The target was the addiction module toxin RelE from Pseudomonadota: MLCVLDCWSGCVQLKIEWSETALQNLDEIIGYIFEANPTAALSMIDLVKDAAQNLAAMPYLGRIGRCSGTRELIVHPNYIIVYKVNIYSIVIVNVLHTRQLYPTI

The starting binder was a nanobody, numbered here sequentially along its chain: QLQLVESGGGLVQPGGSLRLSCEASGFTFGTSYMYWYRQAPGKQRELVAFILFTGKTFYADSVKGRFTISRDNAKNTVYLQMNSLRPEDTAIYYCVTGPLEGPDNGDYWGKGTPVTVSS

In silico complex, binder last:
Amino acid sequence: MLCVLDCWSGCVQLKIEWSETALQNLDEIIGYIFEANPTAALSMIDLVKDAAQNLAAMPYLGRIGRCSGTRELIVHPNYIIVYKVNIYSIVIVNVLHTRQLYPTI
Amino acid sequence: QLQLVESGGGLVQPGGSLRLSCEASGFTFGTSYMYWYRQAPGKQRELVAFILFTGKTFYADSVKGRFTISRDNAKNTVYLQMNSLRPEDTAIYYCVTGPLEGPDNGDYWGKGTPVTVSS
């Protein structure tokens, strides 16, 4: 996103919020990766943080999600962010491996 | 402003113990990953220990079983208990974090606390 100096007051970046489910799932994913490849685990954290920042600037970057009212952003071939766009915020509602059952049933 | 202040480093004999502390401020500590890195003279920085905000911990193989990372969210502090210290543990130890929330996704490094293990 490009802002000129005189639009600082007009540039709106959405707040990034994380649901408890998303945080717990991210912890599980990172912990799982770390046991096999610590470098890959740290890189995944960076990918997820970068993706969240991109959503703050470009809320509709992800495709329409499988659950009603959600969108999905692929952050890695094996991992997606599931999120909602609110008036003032992006709520990350889940982080999932692409082979996880989603939605359940 | 985000700050990380390490303390507890010093000179210790082989086989000795030290406890490093890192006091954090200026960010949401309870949802942040916390790391200890070290850098020996002439070497690259290496990850020593990593603690998830849910409290799960991970260690470099070189320190596993000797070092323990922990966090106290009420005090915004992360610790590194270093036991059975060896000369190869000599390094500057850095506290590191990168918060998940907010528009800034950068990693932040403390100034470091030196640890010397020698007879």

Every structure and every change in binding that follows was computed by a model, not measured.

## Variant 1: position 101

Model output for p.Glu101Asp showed essentially unaltered binding. In the binder's CDR3, glutamate had rested against target Trp18, whereas the shorter aspartate only grazed target Ile16. That packing apparently mattered little, and the starting sequence remained the working design.

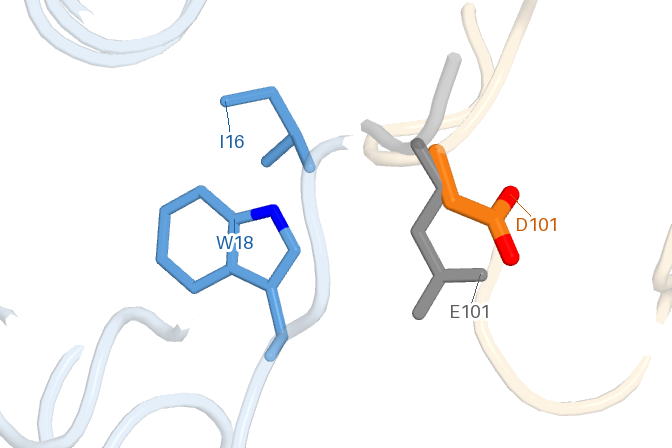
Here is p.Glu101Asp, with the old side chain gray, the new one orange, and target Ile16 and Trp18 blue. Here and below, any dashes link polar atoms that lie close in one sampled model; only those that persist from model to model count as bonds in the text.

## Variant 2: positions 33 and 58

Per the model, binding after p.Tyr33Trp + p.Phe58Leu hardly moved. In CDR1, tryptophan kept tyrosine's hydrogen bond to target Asp27 and its packing against Ile45. It also reached target Leu26, which binder Leu100 no longer touched. In CDR2, leucine covered target Gly31 and Phe34 as phenylalanine had. Neither replacement was kept.

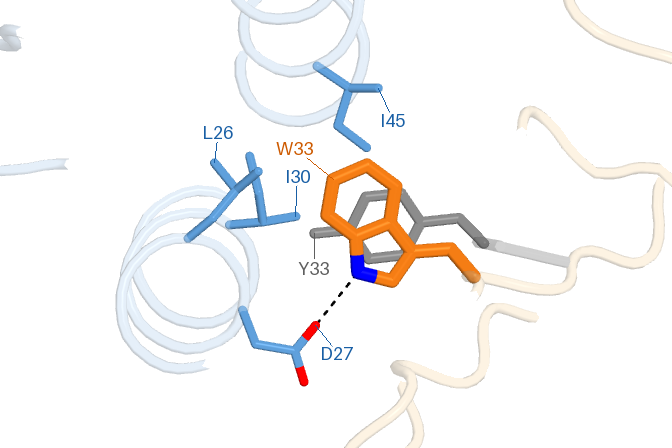
The replacement p.Tyr33Trp appears with target Leu26, Asp27, Ile30 and Ile45.

## Variant 3: position 101

Applied to this binder, p.Glu101Val was predicted to be roughly neutral. Valine lay against target Trp18 as glutamate had, so the charge seemed dispensable. New contacts elsewhere, including binder Thr31 with target Leu23, brought no clear benefit, and glutamate stayed.

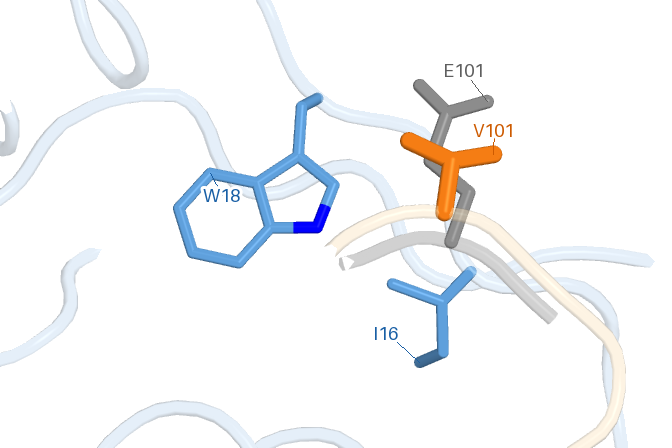
This view shows p.Glu101Val beside target Ile16 and Trp18.

## Variant 4: position 33

For p.Tyr33Phe, the model returned about the same binding. Removing the hydroxyl cost the hydrogen bond to target Asp27, while the ring held on to target Ile45 and picked up Leu26. With tryptophan also tolerated, aromatic packing looked sufficient here. Tyrosine remained.

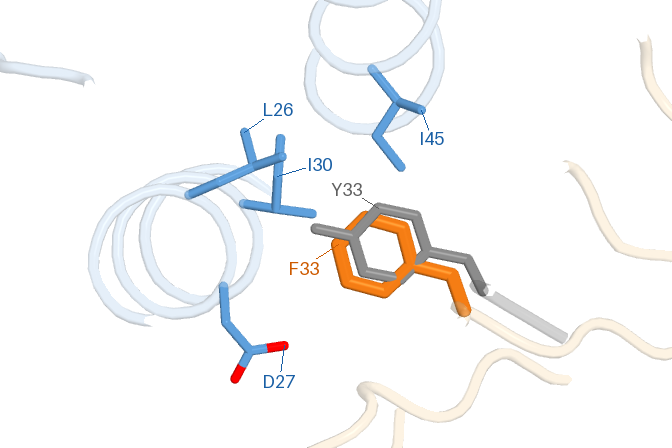
Target Leu26, Asp27, Ile30 and Ile45 are drawn with p.Tyr33Phe.

## Variant 5: positions 98 and 107

Predicted binding after p.Gly98Ser + p.Asp107Asn moved upward, and both CDR3 replacements entered the working design. Glycine had only brushed target Lys49. Serine hydrogen-bonded to it, as did the backbones of binder Pro99 and Gly106.

Binder Asp107 had formed a salt bridge with that lysine, but sat near the negative charge of target Asp46. Neutral asparagine gave up the bridge and hydrogen-bonded to Asp46. Relieved repulsion and added hydrogen bonding were both plausible causes, and we could not separate them.

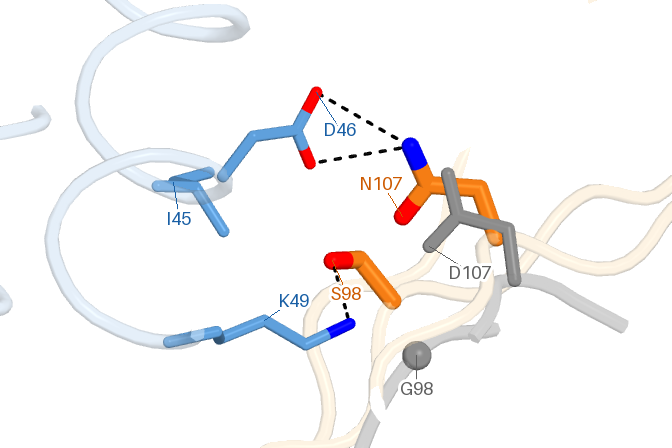
Here are p.Gly98Ser + p.Asp107Asn with target Ile45, Asp46 and Lys49.

## Variant 6: positions 58 and 107

The pair p.Phe58Val + p.Asn107Asp was predicted to be detrimental and was dropped. Phenylalanine had spanned target Gly31, Phe34 and Glu35, but valine reached only Phe34. Aspartate, meanwhile, traded the hydrogen bond to target Asp46 for a meeting of like charges. Either could have hurt.

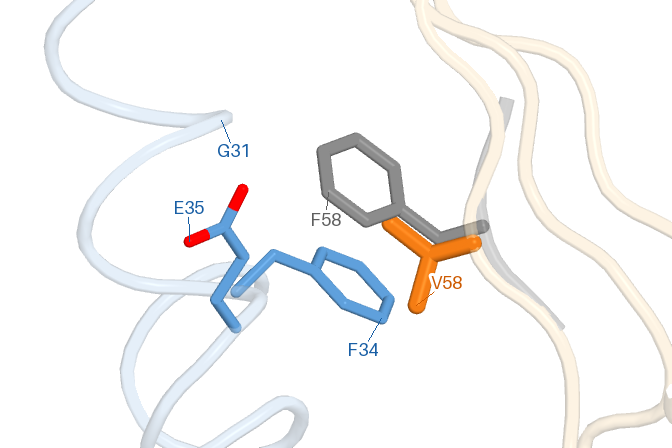
This close-up shows p.Phe58Val with target Gly31, Phe34 and Glu35.

## Variant 7: position 54

Model output for p.Thr54Leu indicated improved binding, and leucine was carried forward. This CDR2 position lost its side-chain hydrogen bond to target Asp27, yet kept its backbone bond and packing there, and now also leaned on target Gln24. Remember that polar residues have carbon stems too. Covering them was probably worth more than the hydroxyl.

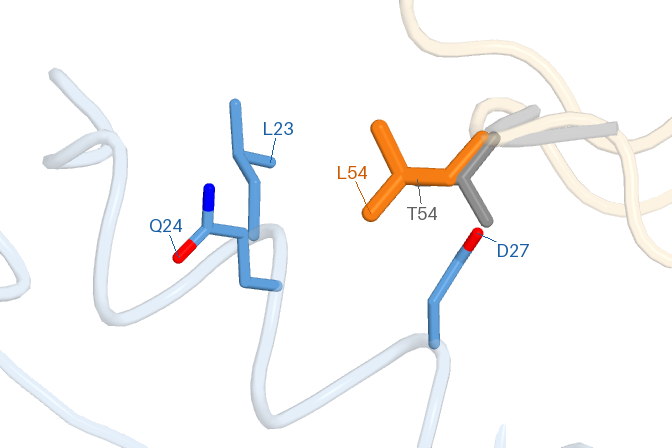
The replacement p.Thr54Leu appears beside target Leu23, Gln24 and Asp27.

## Variant 8: positions 53 and 56

Per the model, p.Phe53Tyr + p.Lys56Tyr moved binding below the working design. In CDR2, Tyr53 still touched target Leu23 and kept the backbone bond to Asp27, but stopped packing against that aspartate. Binder Tyr56 settled against Asp27, giving up lysine's salt bridge to target Glu35. That loss may have outweighed contacts gained elsewhere, and the pair was set aside.

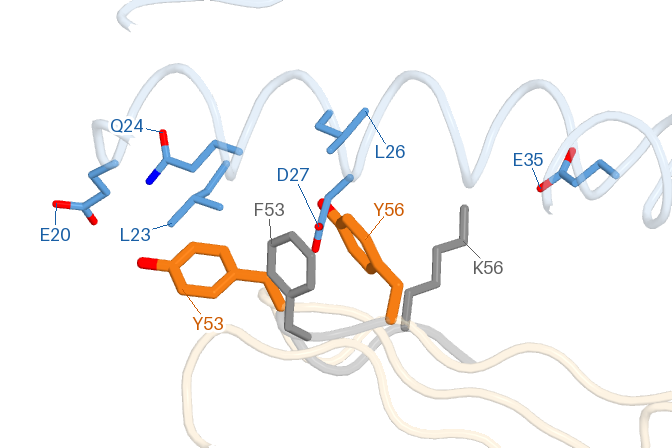
Here are p.Phe53Tyr + p.Lys56Tyr with target residues including Leu23, Asp27 and Glu35.

## Variant 9: position 58

On its own, p.Phe58Asn was predicted to harm binding, so phenylalanine stayed. The small polar amide touched target Phe34 but neither Gly31 nor Glu35, and binder Lys56 lost its salt bridge. With leucine tolerated earlier, this suggested that the helix surface here suited a sizeable hydrophobic group.

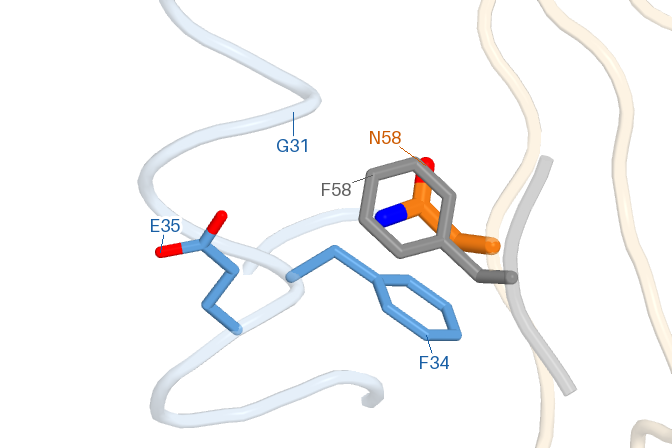
Target Gly31, Phe34 and Glu35 accompany p.Phe58Asn.

## Variant 10: positions 52 and 58

For p.Leu52Arg + p.Phe58Thr, the model reported severely impaired binding, and neither was kept. Leu52 in CDR2 had lain against target Asp27 and Ile30. Arginine formed a salt bridge with Asp27 but left Ile30, and binder residues 53 and 54 lost their backbone bonds to that aspartate. Threonine retained only target Phe34. The new bridge seemed poor compensation for so much disruption.

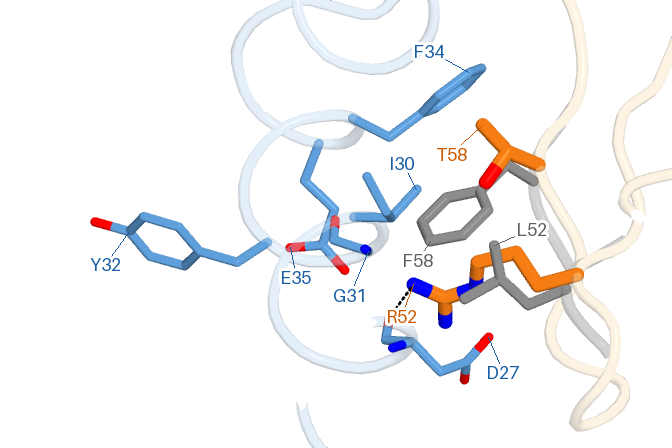
This view shows p.Leu52Arg + p.Phe58Thr with target Asp27, Ile30, Gly31, Phe34 and Glu35.

## Variant 11: positions 52 and 99

Computed binding after p.Leu52Arg + p.Pro99Gln fell steeply, leaving the working design unchanged. Again arginine paired with target Asp27 and abandoned Ile30, while binder Phe53 lost its hold on Asp27. In CDR3, glutamine merely skimmed target Lys49, where proline's backbone had made a hydrogen bond. Arginine was the common suspect in these two variants, though it was never tested alone.

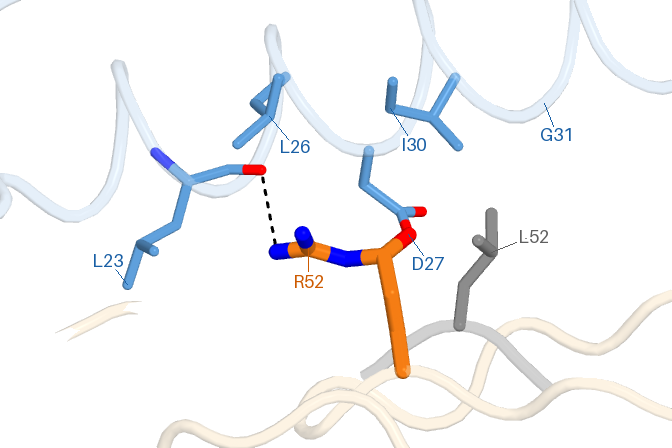
Here is p.Leu52Arg among target Leu23, Asp27 and Ile30.

## Variant 12: positions 31 and 100

Together, p.Thr31Phe + p.Leu100Trp were predicted to be strongly detrimental and were discarded. In CDR1, phenylalanine met target Leu23 as threonine had. In CDR3, tryptophan kept leucine's target partners, Trp18 and Leu26, and added Ile45, Val48 and Lys49. However, binder Glu101 lost Trp18 and binder Gly106 lost its bond to Lys49, hinting that the extra bulk disturbed the loop.

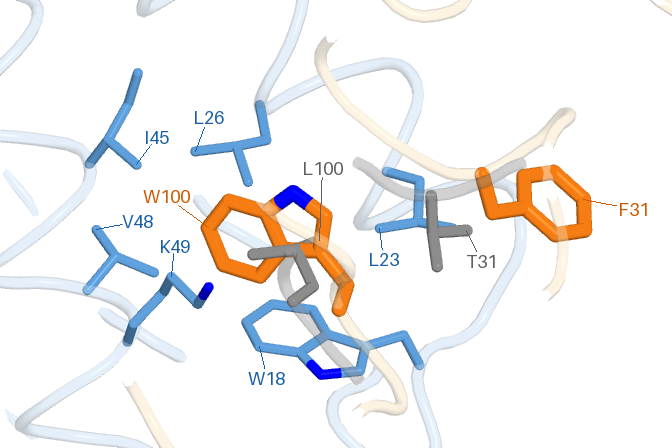
The pair p.Thr31Phe + p.Leu100Trp appears with target Trp18, Leu23, Leu26 and Lys49.

## Variant 13: position 100

Model output for p.Leu100Trp alone showed impaired binding, though less severely than for the pair. Tryptophan again touched more of the target than leucine and made a backbone bond to target Trp18. Yet binder Tyr35, Leu52 and Asn105 lost contacts with target Leu42, Ile30 and Lys49, respectively. The large ring perhaps fitted at the expense of the wider interface, and leucine stayed.

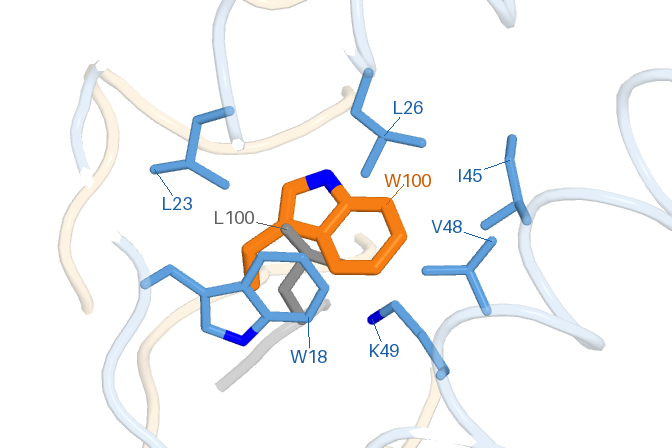
This close-up shows p.Leu100Trp with target Trp18, Leu26, Ile45, Val48 and Lys49.

## Variant 14: positions 35 and 53

Per the model, binding rose after p.Tyr35Trp + p.Phe53Ile, and both joined the working design. In CDR1, tryptophan offered target Leu42 a broader ring than tyrosine had. Isoleucine gave up phenylalanine's packing against target Leu23 and Asp27 but preserved the backbone bond to Asp27.

Elsewhere, binder Tyr33 gained contacts with target Leu26 and Asp27, and binder Phe50 reached Leu42. The benefit may have come from better seating of these neighbours, and neither replacement could claim it alone.

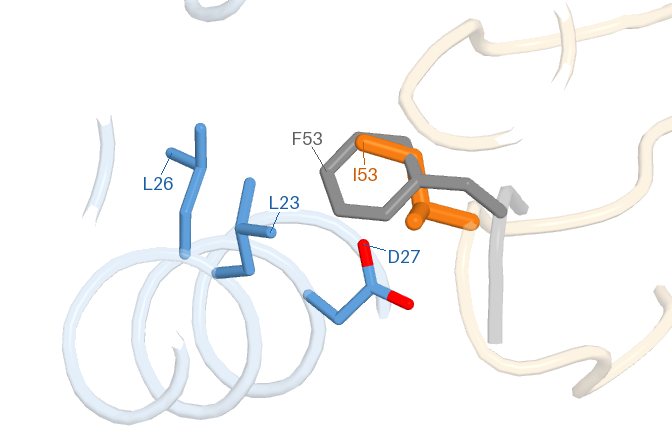
Here is p.Phe53Ile beside target Leu23, Leu26 and Asp27.

## Variant 15: positions 50 and 105

Applied to this binder, p.Phe50Tyr + p.Asn105Gly was predicted to be highly damaging and was not retained. With a hydroxyl added, the CDR2 ring kept target Phe34, Leu42 and Ile45 but lost Ile30, as did binder Tyr33 and Leu52. In CDR3, glycine preserved the backbone bond to target Lys49 but lost asparagine's contacts with Asp50 and Gln53. A polar group in a greasy patch and a missing amide could both have contributed.

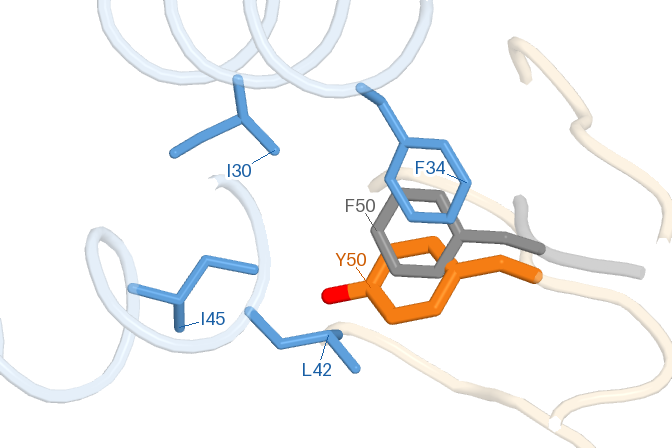
Target Ile30, Phe34, Leu42 and Ile45 are shown with p.Phe50Tyr.

## Variant 16: positions 52 and 54

For p.Leu52Ile + p.Leu54Thr, the model gave weaker binding, so both leucines stayed. Isoleucine, branching closer to the backbone, touched target Asp27 but missed Ile30. Threonine restored a side-chain hydrogen bond to Asp27 but left target Gln24, and binder Lys56 lost its salt bridge. Undoing the earlier gain at position 54 might alone have explained the decline.

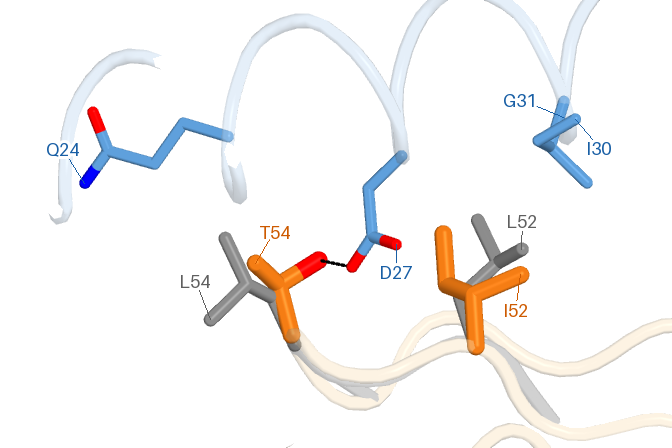
This view shows p.Leu52Ile + p.Leu54Thr with target Gln24, Asp27 and Ile30.

## The resulting design

The best design overall carried p.Tyr35Trp + p.Phe53Ile + p.Thr54Leu + p.Gly98Ser + p.Asp107Asn. It was predicted to bind far better than the start, with a confidently modelled interface.

Its sequence was: QLQLVESGGGLVQPGGSLRLSCEASGFTFGTSYMWWYRQAPGKQRELVAFILILGKTFYADSVKGRFTISRDNAKNTVYLQMNSLRPEDTAIYYCVTSPLEGPDNGNYWGKGTPVTVSS

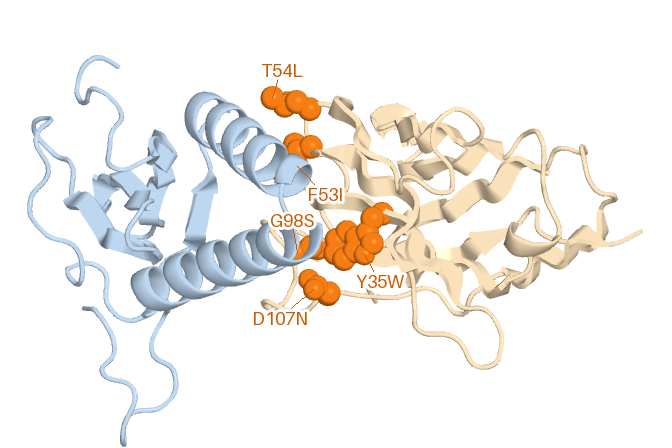
The whole complex shows the target in pale blue and the binder in pale orange, with side chains that differ from the start as orange spheres.

So what did RelE want from a binder? The predictions favored hydrophobic cover for target Ile30, Phe34, Leu42 and Ile45, supplied by aromatic binder residues at 33, 35 and 50, leucine at 52 and a large nonpolar group at 58. Around target Asp27, they favored backbone hydrogen bonds from CDR2, with leucine at 54. Binder Lys56 paired with target Glu35, while Leu100 suited target Trp18 and Leu26.

Near target Asp46, Lys49 and Asp50, they favored neutral polar binder residues at 98, 105 and 107, although Asn107 was not among the final contacts.

They argued against a small polar residue at 58 and tryptophan at 100 and, from paired replacements only, against arginine at 52, tyrosine at 50 and aspartate at 107. Above all, they favored side chains that fitted without pulling their neighbours off the target.